User: A methionine on a helix of colicin, a bacterial protein, lies beneath a cluster of side chains from my nanobody. How does the binder meet this site?

Target sequence: MKSIPHWLRIWIQSALIGEIYPSIRAIAVKFTDSKEFTLRYYLEKEPTDFDRESCSMVMTEILANTSSKEEIKKVKEECFFSDKLLRDIDVLDGLVFARREYEIEK

Starting nanobody: EVQLVESGGGLVQPGRSLTLSCAASGSISDDYVVGWYRQAPGKQRELVAAIISERIKYADSVKGRFTISRDNAKNSIYLQMNSLRPEDTALYYCARDNYDEEDWFYWGQGTQVTVSS

Here is the predicted structure of the unmutated complex.
Amino acid sequence: MKSIPHWLRIWIQSALIGEIYPSIRAIAVKFTDSKEFTLRYYLEKEPTDFDRESCSMVMTEILANTSSKEEIKKVKEECFFSDKLLRDIDVLDGLVFARREYEIEK
Amino acid sequence: EVQLVESGGGLVQPGRSLTLSCAASGSISDDYVVGWYRQAPGKQRELVAAIISERIKYADSVKGRFTISRDNAKNSIYLQMNSLRPEDTALYYCARDNYDEEDWFYWGQGTQVTVSS
């Protein structure tokens, strides 16, 4: 599995400042050799329009670092409810955020 | 298919205010991320402020000084810029997301803001 490029990790981390809220359990990312970028939210509740709008705002800030489709060619925004333990979720190419979770099962 | 036209730029002294306007010819409804971006000479374009529905994001460097707003009846967005500083000097662009087309954004032509004594 190829790691997320350093420049993209910086863009993602910068875009997430001030954008994390309590119902986000984890944020996973994927970046393929064909330059397709996926931003996935794992939420503790069924996604609402608020969650999708929040994801779109972060994606927009990431994409604002580029003036063309040379660095990123396609994007995918995903918002999922999950009640799995964090160790059991699909982390894609890795997590850029993980909420601290205690012994509460749900 | 969406055209965006910025206005309101100009030369101002530090500490003064300007209001930028962006009129759209196509939809900028609550479903789209719309906003203001700026590019200073020799620098990359950066987000200044963006809005989707009721959510607003500001760049840290402008927080507390700039205010974005949307007027759906006029199909327009605005940027109120207060306490302007020389480092705010840039070409300011209005943009709407366009994830499914050739570019990531529909862009306006830009309006120049110059903050200088």
């Amino acid at each position: 599995m190829k790691s997320i490029p350093h420049w993209l990790r910086i863009w993602i981390q910068s875009a997430l400042i001030g954008e994390i809220y309590p119902s986000i359990r984890a944020i996973a990312v994927k970046f393929t050799d064909s330059k397709e970028f996926t931003l996935r939210y794992y939420l503790e509740k069924e996604p609402t329009d608020f969650d999708r709008e929040s994801c779109s705002m972060v994606m927009t800030e990431i994409l604002a670092n580029t003036s063309s489709k040379e660095e990123i060619k396609k994007v995918k925004e995903e918002c999922f409810f999950s009640d799995k333990l964090l160790r059991d979720i699909d982390v894609l190419d890795g997590l850029v955020f993980a909420r601290r979770e205690y012994e509460i099962e749900k | 298919e969406v055209q965006l036209v910025e206005s309101g730029g100009g030369l101002v002294q530090p500490g003064r205010s300007l209001t930028l306007s962006c009129a759209a010819s196509g939809s900028i409804s609550d479903d789209y991320v719309v906003g203001w971006y700026r590019q200073a000479p020799g620098k990359q374009r950066e987000l200044v402020a963006a809005i989707i529905s009721e959510r607003i994001k500001y760049a840290d460097s402008v927080k507390g000084r700039f205010t974005i707003s949307r007027d759906n009846a006029k199909n327009s967005i605005y940027l109120q810029m207060n306490s302007l500083r020389p480092e705010d000097t840039a070409l300011y662009y209005c943009a709407r997301d366009n994830y499914d087309e050739e570019d990531w954004f529909y862009w306006g032509q830009g309006t120049q803001v110059t903050v200088s004594s």

Model: The structures and changes in binding described here are all computer predictions, with no laboratory measurement behind them. Numbering is sequential along each chain, without an antibody scheme.

That methionine is target Met57, covered by binder Val33, Ala50, Ile52 and Lys57. In CDR2, Arg55 and Lys57 form salt bridges with target Glu19, and Lys57 also pairs with target Glu61. In CDR3, Tyr99, Trp104 and Phe105 share a patch around target Thr60, Leu63 and Val75. Each design is made from the best so far, the incumbent, which begins as your sequence.

User: What is the verdict on I51T with W104V: tighter, looser or the same?

Model: Looser, by prediction. Binder Trp104 spreads across target Leu63, Lys69 and Ile72 through Val75, while binder Ile51 only grazes target Met57. The variant has no reliable placement. Valine may be too short for that patch, but either replacement could be responsible.

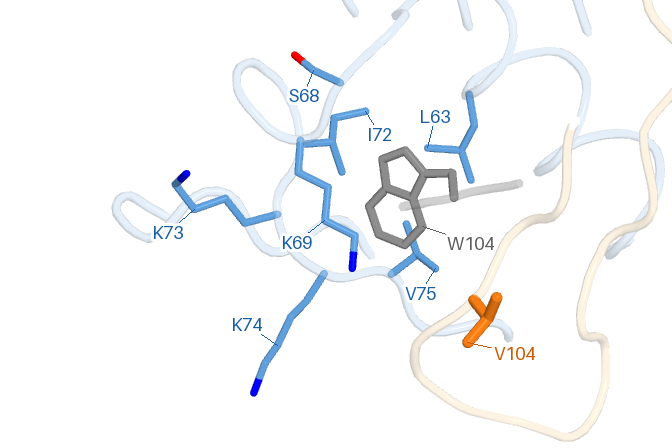
W104V overlaid on the starting pose near target Leu63, Ile72 and Val75, with the old side chain gray, the new one orange and target residues blue. Here and below, any dashes link polar atoms that lie close in one sampled model; the text goes by what most predictions agree on, which may be fewer bonds.

User: Would D97L with W104L disrupt binding?

Model: No, modelled binding looks undisturbed, and the incumbent stays. Binder Leu104 keeps most of tryptophan's packing, though it loses target Lys69 and a hydrogen bond to the backbone of target Ile72. Binder Leu97 reaches target Met59 and Thr60, where aspartate has no lasting contact. A large ring at 104 appears dispensable.

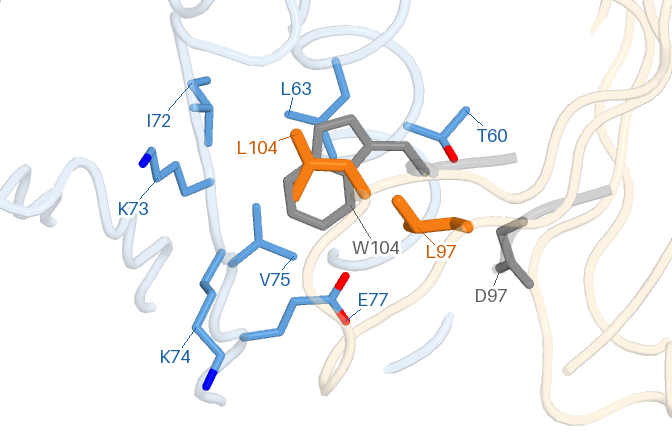
D97L and W104L beside target Thr60, Leu63, Ile72 and Val75.

User: Where does D97L alone stand relative to the incumbent?

Model: Level with it in predicted binding, so it is not kept. Binder Leu97 gains contact with target Thr60 and Leu63, but binder Tyr99 loses its hold on both. The gain and loss may cancel.

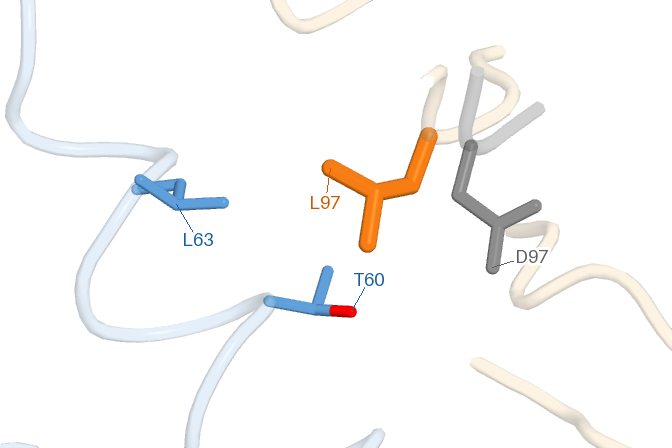
D97L beside target Thr60 and Leu63.

User: Is binding preserved, improved or reduced following I52L with R55I?

Model: Preserved, as computed, and the incumbent stays. Binder position 55 trades its salt bridge to target Glu19 and hydrogen bond to Ser54 for packing against target Glu53 and Met57. Binder position 52 keeps target Glu53 but leaves Met57. The new nonpolar contact may offset the lost polar bonds.

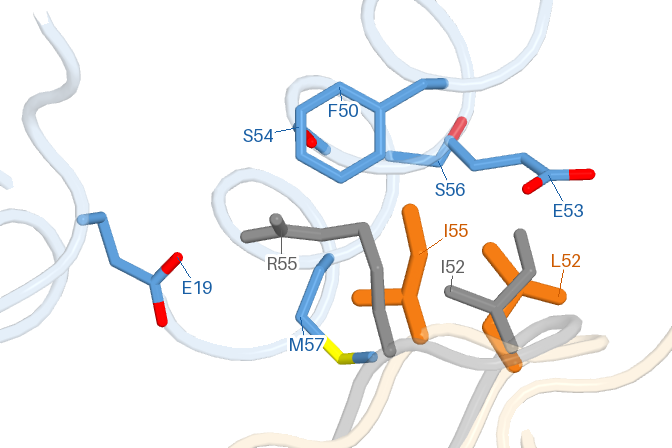
I52L and R55I among target Glu19, Phe50, Glu53 and Met57.

User: Does Y99F with W104L improve affinity?

Model: Yes, predicted affinity improves, and this becomes the incumbent. Without its hydroxyl, binder residue 99 gives up hydrogen bonds to target Ser56, Thr60 and Glu77, yet the ring rests against target Met59, Thr60, Leu63, Val75 and Glu77. Binder Leu104 retains target Leu63, Ile72, Lys74 and Val75. This largely hydrophobic patch may prefer purely nonpolar partners, although neither replacement is tested alone.

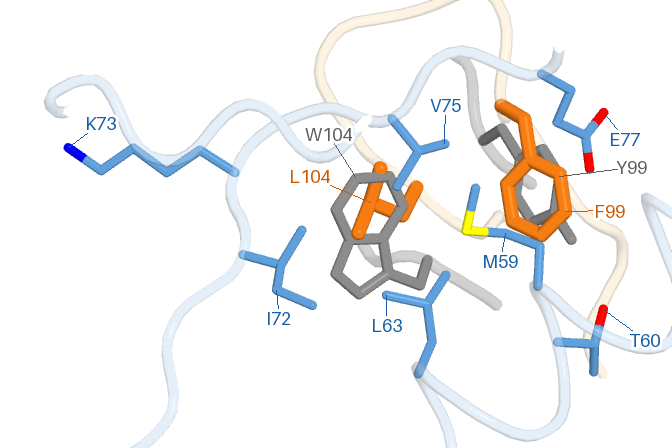
Y99F and W104L against target Met59, Leu63, Val75 and Glu77.

User: Would swapping the incumbent for the A50I variant improve our hit?

Model: No, it is a large predicted setback. Binder Ala50 sits directly against target Met57, and with isoleucine no dependable complex emerges. There is probably too little room for a branched side chain.

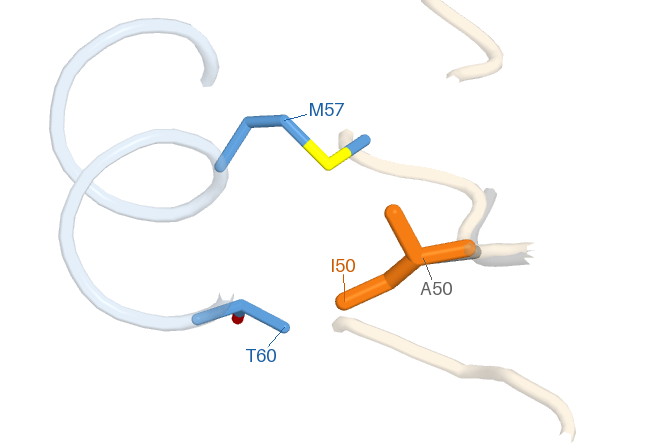
A50I overlaid on the incumbent's pose beside target Met57 and Thr60.

User: Tighter, looser or the same with S53G?

Model: Tighter in the prediction, so it is carried forward. Serine and glycine at binder position 53 both merely brush target Glu53, so contacts do not explain the gain. Glycine may let CDR2 turn more comfortably.

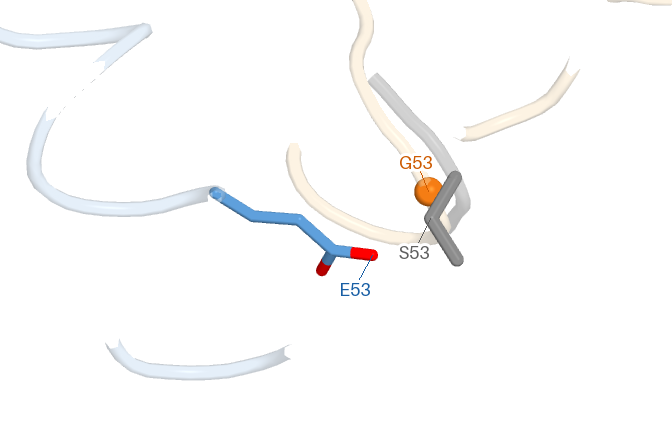
S53G near target Glu53.

User: Would E54G with D97L disrupt binding?

Model: Yes, modelled binding is severely disrupted. Neither original residue holds the target steadily. Binder Gly54 now skims target Glu53, and binder Leu97 meets target Leu63, while binder Phe99 loses target Thr60 and Leu63. Leucine may again compete with the ring, but D97L alone is neutral in the starting design, so the glycine or the changed background could matter.

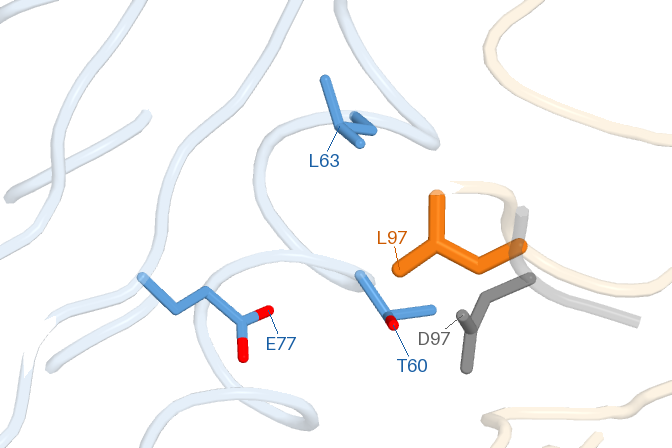
D97L near target Thr60, Leu63 and Glu77.

User: Where does F99L stand against the incumbent?

Model: Behind it in predicted binding. Binder Leu99 keeps target Met59 and Val75 but lets go of target Thr60, Leu63 and Glu77. Being hydrophobic seems insufficient here without the breadth of a ring.

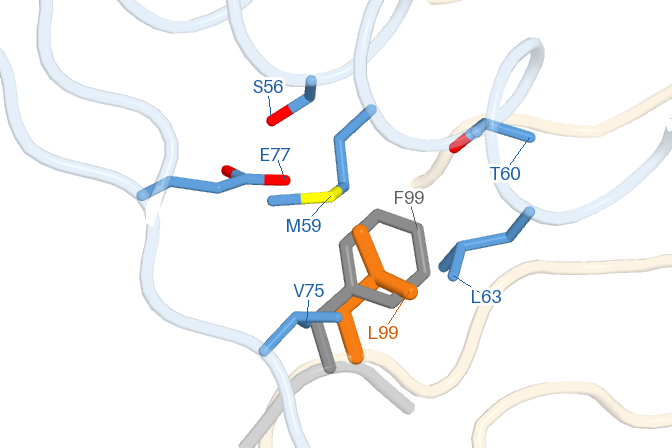
F99L among target Met59, Thr60, Leu63, Val75 and Glu77.

User: Does E101G leave binding preserved, improved or reduced?

Model: Improved, by prediction, and it joins the incumbent. Neither glutamate nor glycine at binder position 101 makes a stable target contact in this comparison. The benefit may come indirectly, through loop flexibility or the removal of a charge.

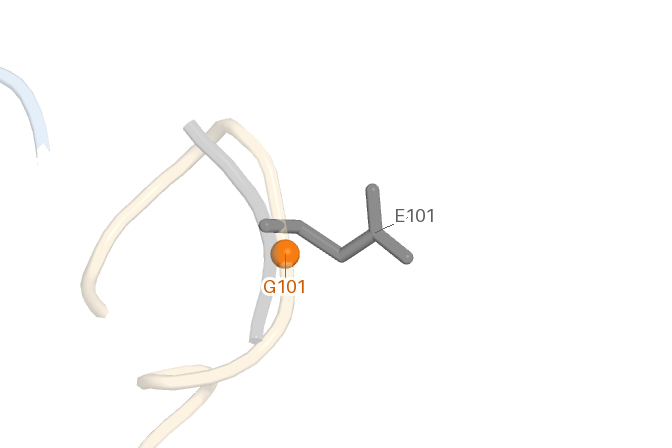
E101G, with no target residue close enough to draw.

User: Does affinity improve with V34M and N98D together?

Model: Yes, computed affinity improves, and both are kept. Neither binder position engages the target steadily before or after, but binder Phe99 adds contact with target Ser56. The pair may adjust how the loops sit, though their separate contributions are unknown.

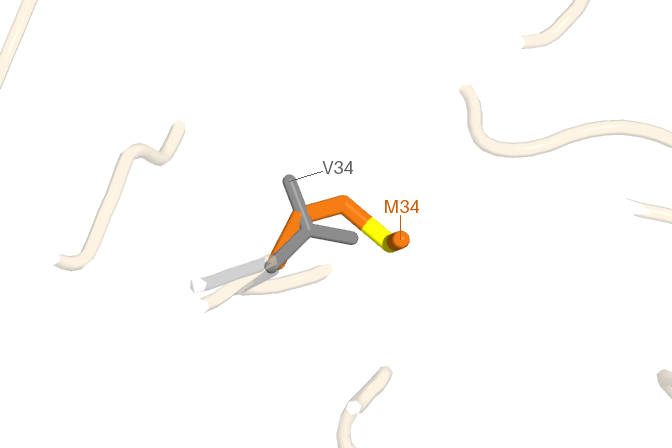
V34M, with no target residue within drawing range.

User: Would trading the incumbent for the E102Q variant be an improvement?

Model: No, it is predicted to be a lateral change and is not adopted. Binder Glu102 grazes target Lys73, and glutamine grazes target Lys73 and Lys74. Such marginal contact may explain why the charge matters little.

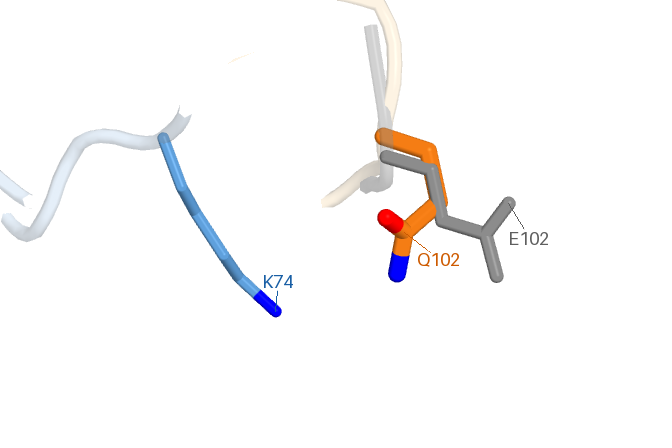
E102Q near target Lys74.

User: What is the verdict on I51V?

Model: The same predicted binding, so isoleucine stays. Either side chain at binder position 51 hardly reaches target Met57, and trimming a carbon presumably takes little from the interface.

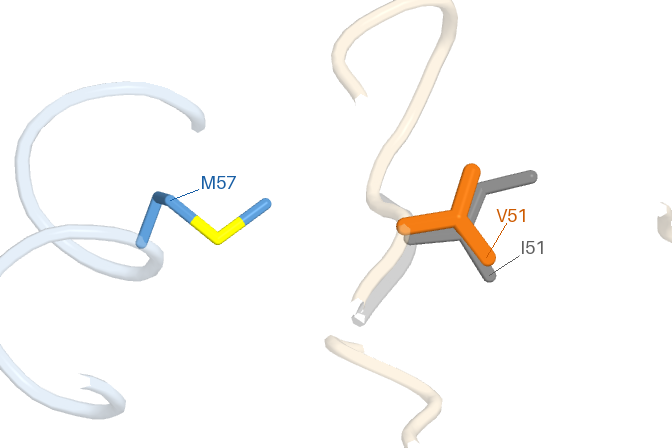
I51V near target Met57.

User: Would F99R with F105Q disrupt binding?

Model: Yes, the predicted disruption is large. Binder Arg99 exchanges the ring's broad packing for a salt bridge to target Glu77. Binder Gln105 loses phenylalanine's contacts with target Thr60 and Leu63. Polar side chains seem to cover this patch poorly, even with a new hydrogen bond from binder Asp97 to target Thr60.

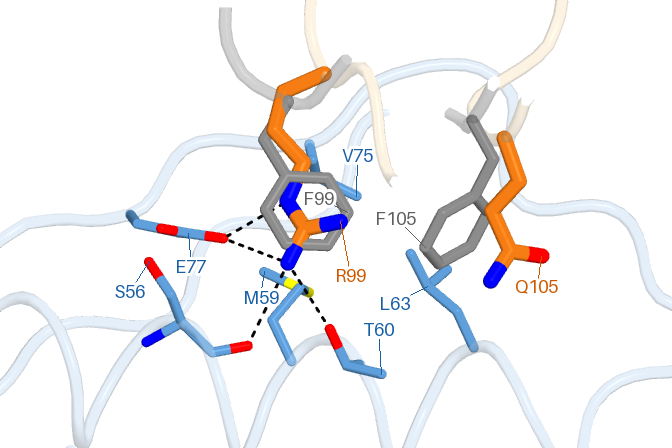
F99R and F105Q beside target Thr60, Leu63 and Glu77.

User: Where does G101E stand relative to the incumbent?

Model: Behind it, as modelled. Binder Gly101 lightly touches target Lys74, and the restored glutamate finds no steady partner. This agrees with the E101G result, though contacts again offer little explanation.

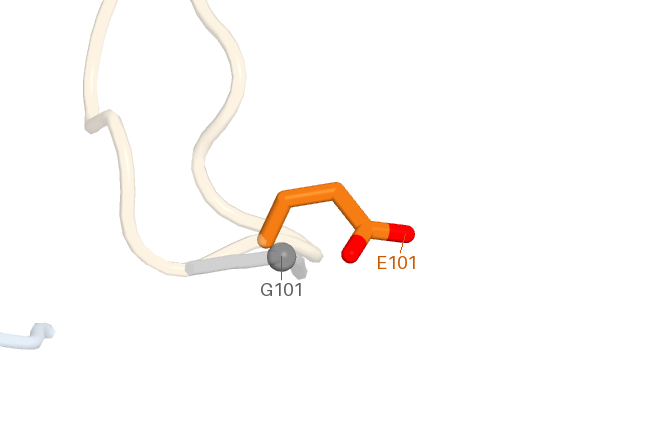
G101E, with no target residue near enough to show.

User: Is binding preserved, improved or reduced after I52L with F99M?

Model: Greatly reduced, by prediction. In the incumbent, binder Ile52 lies against target Glu53 and Met57, and binder Phe99 spans the helix and the neighbouring strand. The variant cannot be placed with confidence. Losing the ring is a plausible cause, but the replacements cannot be separated.

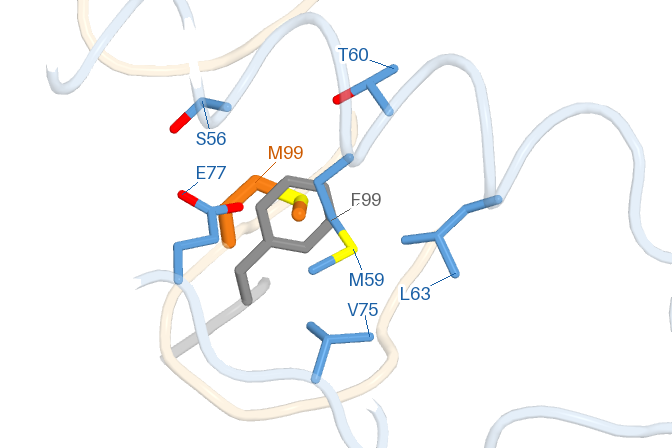
F99M with target Met59, Leu63 and Val75.

User: Does V33W with G53A improve affinity?

Model: No, expected affinity drops sharply. Binder Val33 fits against target Ser56 and Thr60, while binder Gly53 skims target Glu53. No trustworthy arrangement emerges for the variant. Tryptophan may crowd the helix, alanine may undo glycine's benefit, or both.

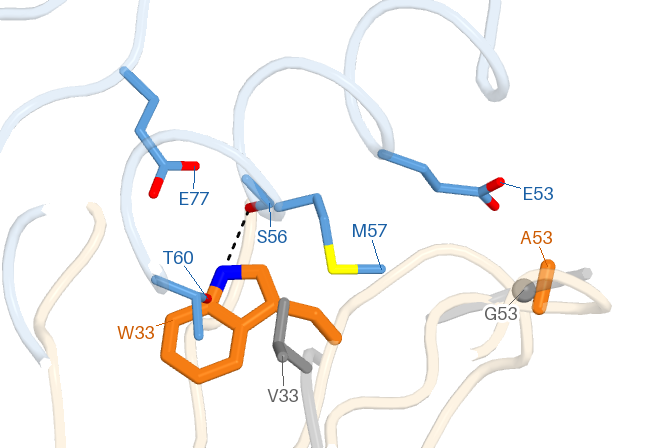
V33W and G53A with target Glu53, Ser56, Met57 and Thr60.

User: Would a design with I52L and F99Y improve on the incumbent?

Model: No, it is a major computed setback. Its binding position is too uncertain to tell what becomes of binder Ile52's contact with target Met57 or of the ring's packing. Both leucine at 52 and tyrosine at 99 occur in the earlier, neutral I52L and R55I design, so their effect probably depends on the surrounding sequence.

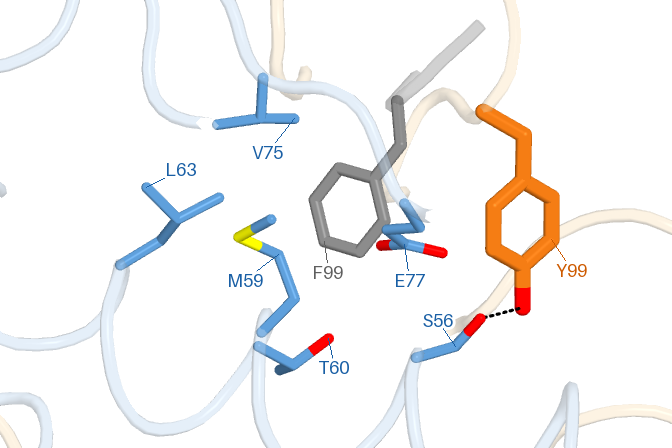
F99Y with target Ser56, Thr60 and Glu77.

User: Is F99R alone tighter, looser or the same?

Model: Looser, as predicted. Binder Arg99 forms a salt bridge with target Glu77 and hydrogen bonds to target Thr60 and the Ser56 backbone, but abandons target Leu63 and Val75. The polar bonds apparently do not repay the lost hydrophobic packing. The steeper fall when F105Q is included suggests that binder Phe105 contributes too.

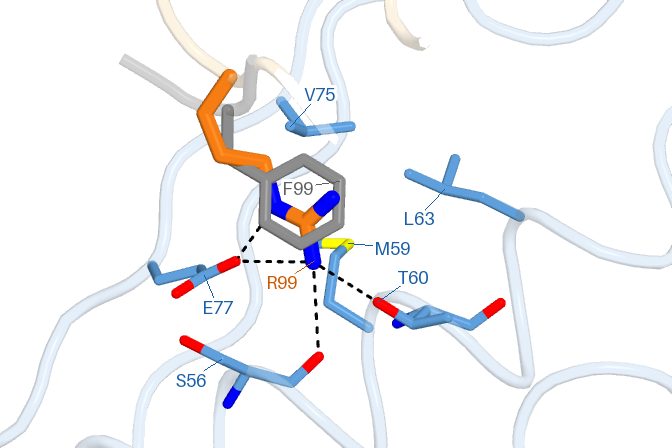
F99R among target Ser56, Thr60, Leu63, Val75 and Glu77.

User: Which design is best overall, and what does this target want?

Model: The best carries V34M, S53G, N98D, Y99F, E101G and W104L. Its predicted binding is far better than the start's, and its interface is modelled with confidence.

Final sequence: EVQLVESGGGLVQPGRSLTLSCAASGSISDDYVMGWYRQAPGKQRELVAAIIGERIKYADSVKGRFTISRDNAKNSIYLQMNSLRPEDTALYYCARDDFDGEDLFYWGQGTQVTVSS

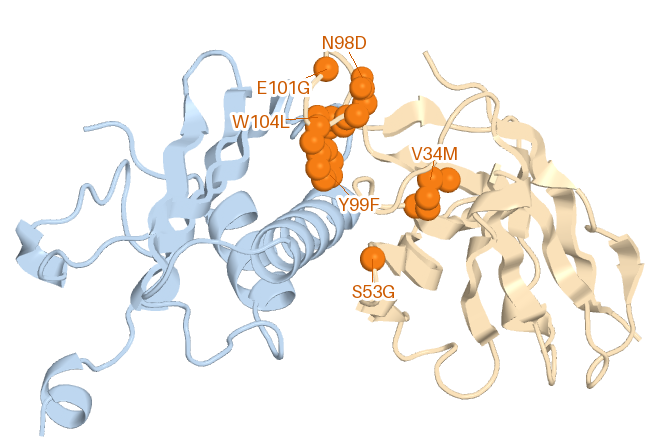
The whole final complex, with the target pale blue, the binder pale orange and side chains that differ from the start as orange spheres.

The predictions favor nonpolar cover for target Met59, Thr60, Leu63 and Val75, supplied by phenylalanines at binder positions 99 and 105, with leucine sufficient at 104. Along the helix around target Met57, they favor keeping binder Val33, Ile52 and a small Ala50. Binder Arg55 and Lys57 complement the acidic pair of target Glu19 and Glu61, although the arginine is replaceable in one combination. Away from the main contacts, they favor glycine at binder positions 53 and 101, and Met34 together with Asp98.

They argue against bulk at binder position 50, leucine or arginine at 99, and polar replacements for both phenylalanines. Tryptophan at 33 is suspect but untested alone, and leucine at 97 adds contacts without improving any design that carries it.